Engineer: The target is antibiotic biosynthesis monooxygenase from Pseudomonadota: MIVVVGSALILDGRGEEALALSLDHVRRSRAEPGCMSHFVHHDAENPRRLVFVEEWQDLPALQMHFQVPESRKFAKALASLCDGRPSMQVYESETVDPFRQSDHTR

The starting minibinder is: MSLVERIAKRYKERYGDDSEVYINFFLDQAERNGLASPSADRSEVVRIARAFYGNDLDEVLKEL

Here is the predicted structure of the unmutated complex.
């Protein structure tokens, strides 16, 4: 499973426009093959910061998402509303049992 | 020029301004993984680049 965490610091006065574009993007992205979840949030300590949290089935699904024309248009439009540039980190991940016992042989 | 910078430059030349956001994501990811240097491992740079560029990377690599 692929986890994506994105961040965008929005210019003063552009928050409503950025949020509207982001909501359209996340709703559209959820319909894409292999999208397990896609959400946008405000940072509670900085409301100008939008945070994207995404789960994709595998890397090919995320790569296809990067090629969707509407996703590319969204990325460009969002960047034009940012103070600085947006950022993204991509993680290969798996669910773990947080209550499993430690492996003492390693 | 590092392999990361060469890929980014060639990608922008081929695919234009619409690619700039994904170029910046690639550059940021490469820096965080210590791959922005001229001595960075080619196979690791290419693996990260493919996450952002998909099949377009094949055309970019032909032009390097």
């Amino acid at each position: 499973m692929i986890v994506v965490v994105g961040s965008a610091l929005i210019l003063d006065g552009r928050g409503e426009e950025a949020l509207a574009l982001s909501l359209d993007h996340v709703r559209r992205s959820r319909a894409e093959p292999g999208c397990m979840s896609h959400f946008v949030h405000h940072d509670a300590e900085n409301p100008r910061r939008l945070v994207f949290v995404e789960e994709w089935q595998d890397l090919p699904a995320l790569q296809m998402h990067f090629q969707v024309p509407e996703s590319r248009k969204f990325a460009k439009a969002l960047a034009s509303l940012c103070d600085g540039r947006p950022s993204m980190q991509v993680y290969e991940s798996e669910t773990v049992d947080p209550f499993r016992q430690s492996d003492h042989t390693r | 020029m590092s392999l990361v910078e060469r890929i980014a430059k060639r990608y922008k030349e081929r695919y234009g301004d619409d690619s700039e956001v994904y170029i910046n994501f690639f550059l940021d990811q490469a820096e965080r993984n210590g791959l922005a240097s001229p001595s960075a491992d080619r196979s690791e740079v290419v693996r990260i680049a493919r996450a952002f560029y998909g099949n377009d990377l094949d055309e970019v690599l032909k032009e390097l």

Analyst: All structures and binding outcomes here are computed, not measured.

Engineer: What happens to binding if we go with R47K and Y53F in the binder's helix 3?

Analyst: The start has no reliable pose to show the old contacts. Predicted binding improves, so both mutations stay. F53 grazes target Q67 and K47 makes no steady contact, which hardly explains the gain.

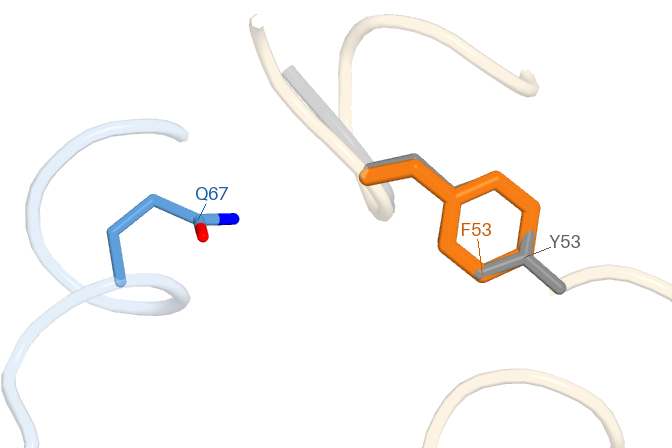
Y53F beside target Q67, with the old side chain gray, the new one orange and the target blue. The close-ups each come from a single predicted structure, whose polar contacts are dashed; only those that persist from model to model count as bonds in the text.

Engineer: Binder Y22 and N24, in helix 2, touch target F66, R72, A75 and R85, while A51, in helix 3, meets target L59. Is the Y22M, N24D, A51L mutant a stronger binder?

Analyst: Yes, it is predicted to be far stronger, and all three carry forward. L51 reaches target L59, L62, Q63, F66 and V90, while binder M22 makes only light contact and D24 lacks the old hydrogen bond to target R85. Covering that largely hydrophobic patch may help, though no mutation is isolated.

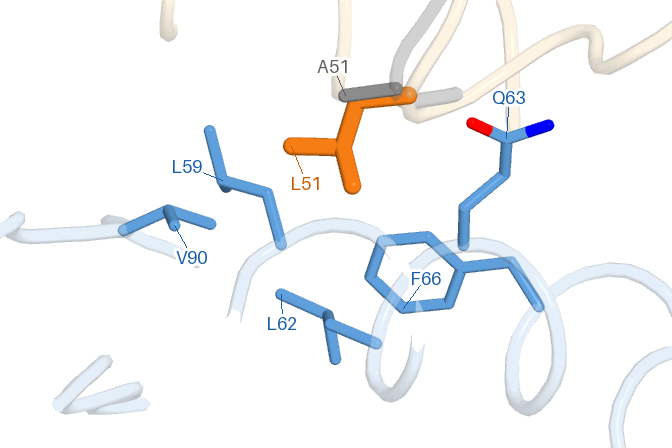
A51L among target L59, L62, Q63, F66 and V90.

Engineer: L51R and F53Y replace that leucine and the ring near target Q67. Does this mutant retain, exceed or fall short of the best design so far?

Analyst: It falls far short in the prediction, with no dependable pose. A charge probably suits the hydrophobic patch poorly.

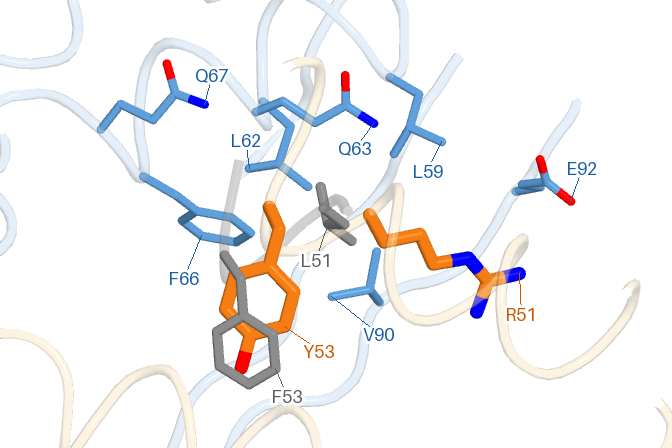
L51R and F53Y with target L59, F66, Q67 and V90.

Engineer: Binder V21 rests on target A75, and M22 brushes target F66, R72 and A75. Is V21M with M22E neutral?

Analyst: No, it is predicted to be very detrimental. No convincing pose emerges, so the cause is unclear.

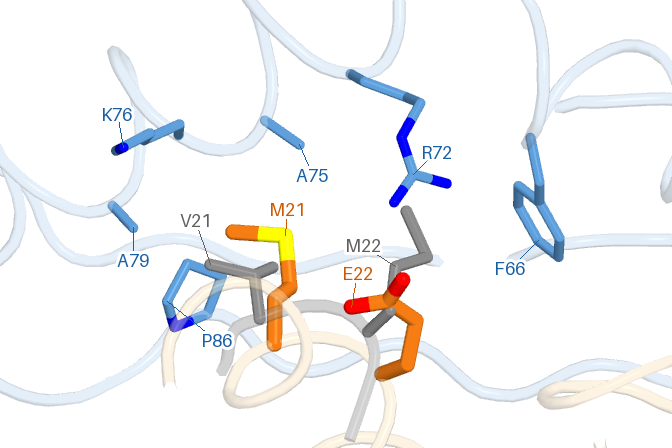
V21M and M22E near target F66, R72 and A75.

Engineer: In helix 2, Q29 hydrogen-bonds to target V90's backbone and R32 lies against target Q89, while binder L51 covers the hydrophobic patch. Would you keep Q29N, R32Q and L51I or drop them?

Analyst: Either way; predicted binding hardly shifts, so the best design so far stands. I51 loses target Q63 and V90, but N29 adds a bond to target M88's backbone and binder F52 gains target V90, perhaps compensating.

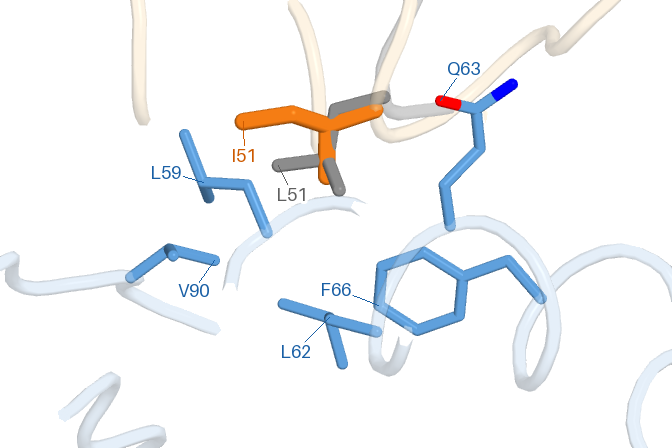
L51I with target L59, L62, Q63, F66 and V90.

Engineer: Binder D24 touches target R85, and binder D28 forms a salt bridge with it. F52, in helix 3, contacts target F66 and Q67. What happens with D24N, D28Q and F52W?

Analyst: Predicted binding gets much weaker. W52 touches target F66, M88 and V90, but the salt bridge disappears and binder L51 loses target L59. Lost charge pairing or crowding by tryptophan could be responsible.

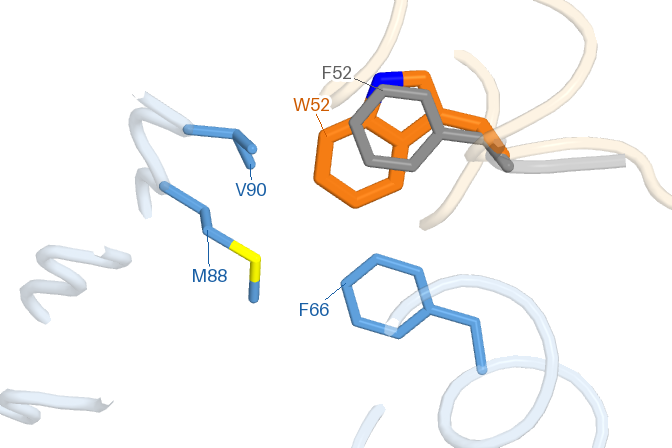
F52W beside target F66, M88 and V90.

Engineer: Does L51I alone, at the hydrophobic patch, make a stronger binder?

Analyst: No, it is predicted to be weaker. I51 keeps only target L59 and V90, and binder D28 loses its salt bridge. Branching nearer the backbone may fit less well, although the earlier triple mutant tolerates it.

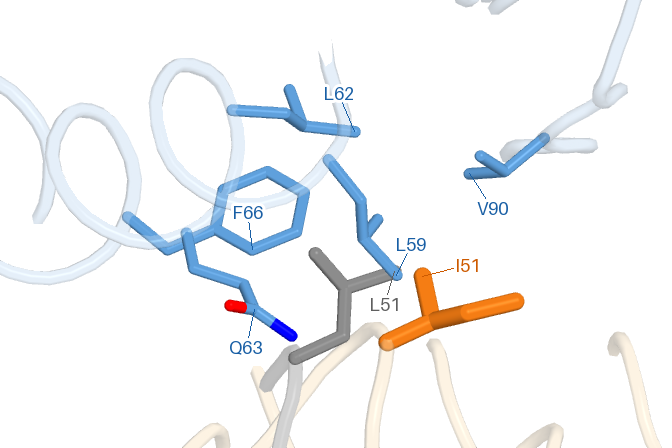
L51I among target L59, L62, Q63, F66 and V90.

Engineer: Binder M22 only skims target F66, R72 and A75. How does M22Y compare with the best design so far?

Analyst: It exceeds it in predicted binding and is kept. Tyrosine settles against all three, probably because its broad ring fills the space better. The earlier gain thus seems to come despite Y22M.

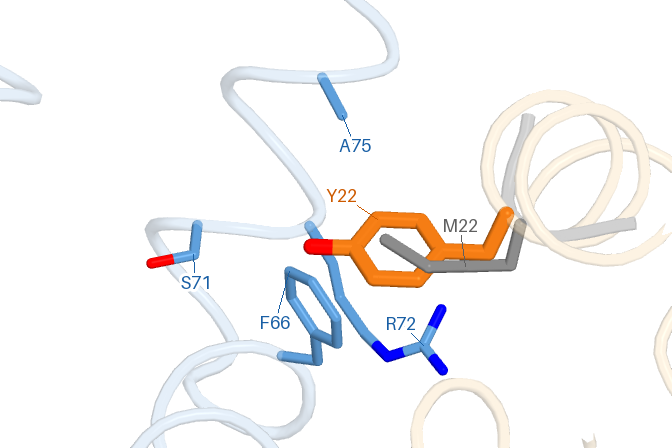
M22Y beside target F66, S71, R72 and A75.

Engineer: Y22P replaces that ring, and D56E changes a helix 4 residue with no steady target contact. Is the pair neutral?

Analyst: No, it is computed to be highly detrimental, leaving no reliable pose. Proline removes the ring's packing and may distort helix 2.

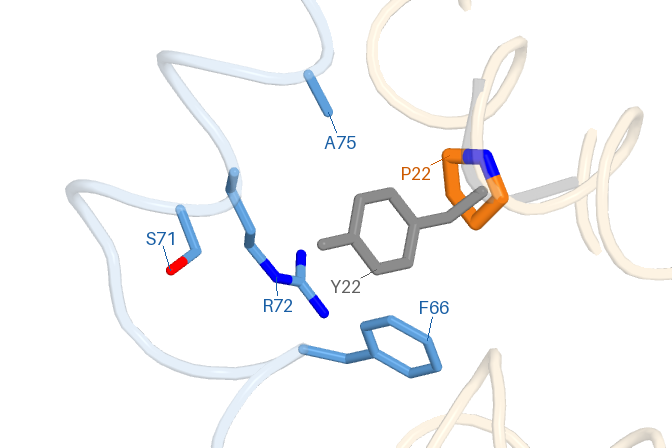
Y22P near target F66, S71, R72 and A75.

Engineer: D18, in helix 2, forms a salt bridge with target K76, and binder L51 fills the hydrophobic patch. Would you keep D18W with L51H?

Analyst: Drop it; predicted binding suffers badly. W18 trades the salt bridge for contact with target R72. H51 hydrogen-bonds to target E92 but loses L62, Q63 and F66. The new contacts apparently cannot replace the old.

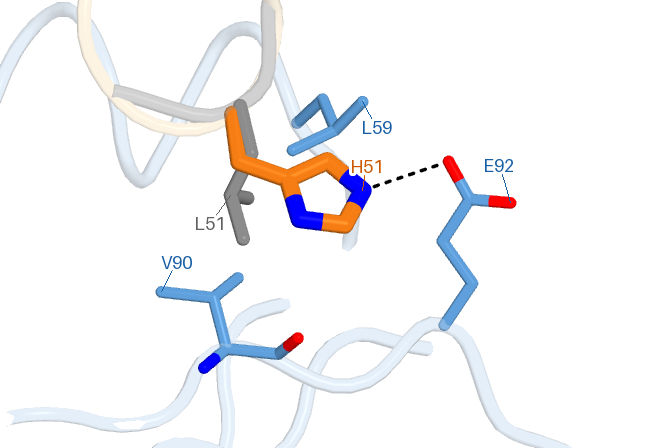
L51H with target L59, V90 and E92, the old binder laid onto the new pose.

Engineer: Binder Q29 touches target V90 and bonds to its backbone. What happens with Q29N alone?

Analyst: Predicted binding gets weaker. N29 bonds to the backbones of target M88 and V90 but loses the packing, and binder F52 loses its backbone bond to target Q67. Glutamine's reach may help, though context matters, given the neutral triple mutant containing Q29N.

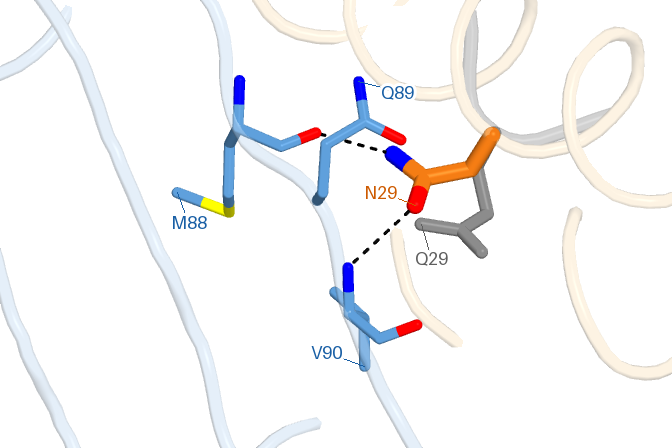
Q29N beside target M88, Q89 and V90.

Engineer: Binder R32 leans on target Q89, and binder D56 has no steady partner. Is the R32S, D56E mutant stronger?

Analyst: Yes, stronger in the prediction, and both carry forward. S32 hydrogen-bonds to target Q89, E56 forms a salt bridge with target R72, and binder Y22 gains a bond to target F66's backbone. Glutamate's extra length plausibly brings its charge within reach, but either mutation could contribute.

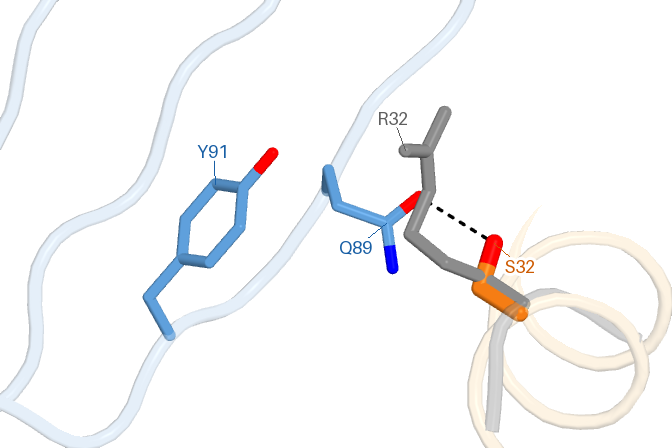
R32S near target Q89 and Y91.

Engineer: Binder Q29 now bonds to target Q89 and V90, and binder F52 contacts target F66, M88 and Q67. Does Q29I with F52Y retain, exceed or fall short of that design's binding?

Analyst: It is predicted to fall far short. I29 only grazes target Q89, Y52 loses the backbone bond to target Q67, and binder Y22 and S32 lose hydrogen bonds too. Isoleucine's side chain cannot hydrogen-bond, which may unsettle this polar network, as might the added hydroxyl.

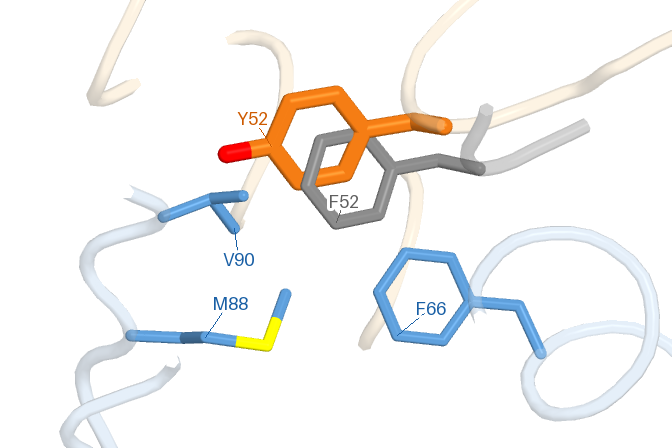
F52Y beside target F66, M88 and V90.

Engineer: Binder V21 sits on target A75, while binder K47 and F53 brush target L59 and Q67, respectively. Are V21I, K47E and F53I together neutral?

Analyst: No, they are predicted to be detrimental. Local contacts change little, but binder Y22 loses its hydrogen bond and E56 its salt bridge, suggesting an indirect effect.

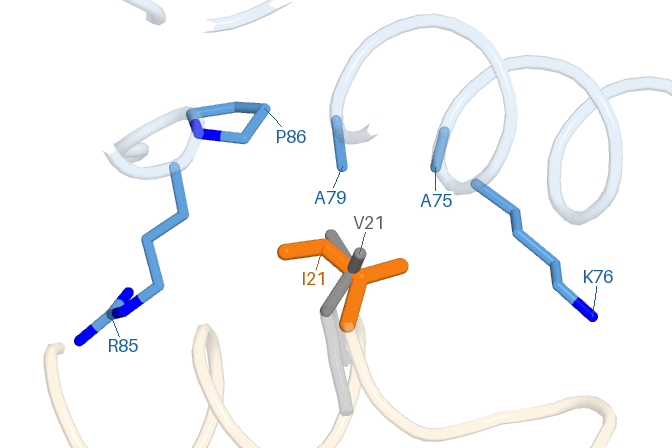
V21I near target A75, K76 and A79.

Engineer: Y11, in helix 1, hydrogen-bonds to target R72, and F25, in helix 2, lies across target P86, S87 and M88. Would you keep Y11Q with F25L?

Analyst: Drop it; modelled binding suffers. Q11 has no steady contact and L25 loses target P86. The smaller side chains probably lack the reach of the rings.

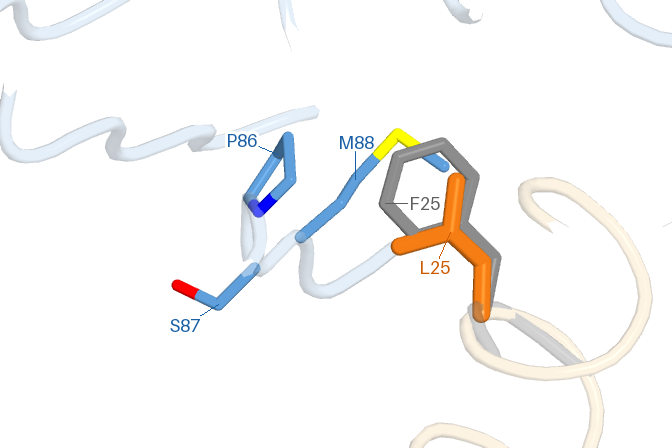
F25L beside target P86, S87 and M88.

Engineer: Binder Y22 nestles against target F66, R72 and A75, and binder D28 pairs with target R85. What happens with Y22L and D28W?

Analyst: Predicted binding gets far weaker, with no trustworthy pose. Losing both the tyrosine contacts and the charge pair is a likely cause.

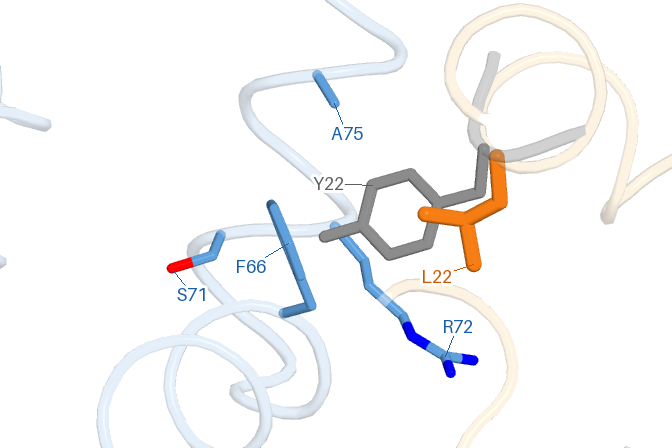
Y22L with target F66, S71, R72 and A75.

Engineer: R50 and F53 in helix 3, and G54 in the following loop, lightly touch the target around Q63 and Q67. Is the R50T, F53T, G54S mutant stronger?

Analyst: No, it is predicted to be much weaker. The backbones of T50 and T53 bond to target Q63 and Q67, but binder E56 loses its salt bridge. Replacing glycine might restrict the loop leading to E56, though the contacts don't fully explain so large a drop.

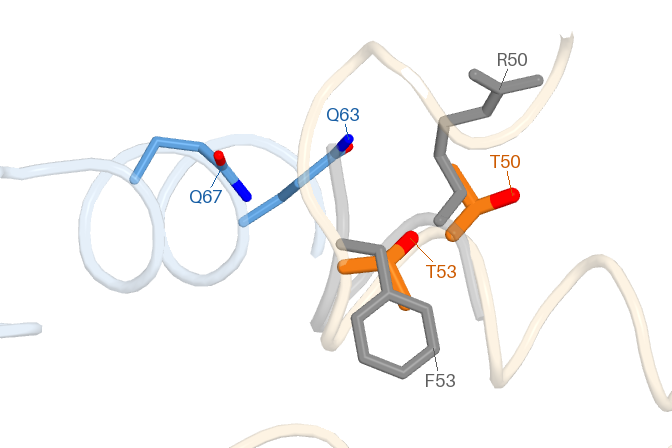
F53T and R50T beside target Q63 and Q67.

Engineer: Which design is best overall?

Analyst: The one carrying N24D, R32S, R47K, A51L, Y53F and D56E, predicted to bind far better than the start: MSLVERIAKRYKERYGDDSEVYIDFFLDQAESNGLASPSADRSEVVKIARLFFGNELDEVLKEL

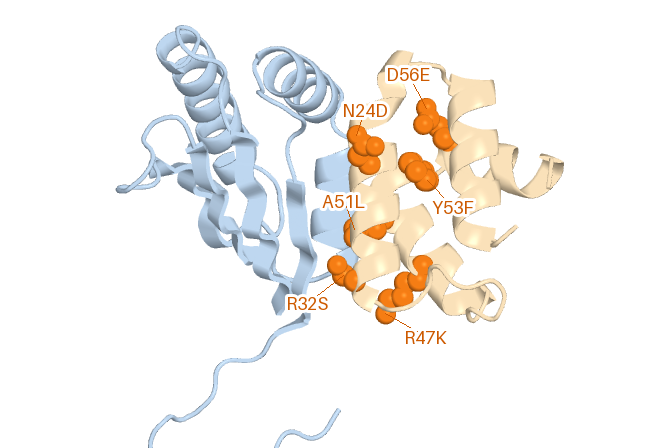
The final complex, with the target pale blue, the binder pale orange and side chains that differ from the start as orange spheres.

Engineer: What does this target want from a binder?

Analyst: The predictions favor a hydrophobic center: leucine at binder position 51 against target L59, L62, F66 and V90, and tyrosine at 22 against target F66, R72 and A75. Beside it, they favor glutamine at 29, bonding to target Q89 and V90. Single mutations support those three choices.

The remaining evidence comes from combined mutations. Phenylalanines at binder positions 25 and 52 both meet target M88. Acidic residues at 18, 28 and 56 pair with target K76, R85 and R72, respectively, while binder Y11 and S32 add hydrogen bonds.

The predictions disfavor mutants that put charged or polar side chains at 51, remove the ring at 22, enlarge the ring at 52 or break the salt bridges, even when new hydrogen bonds appear elsewhere.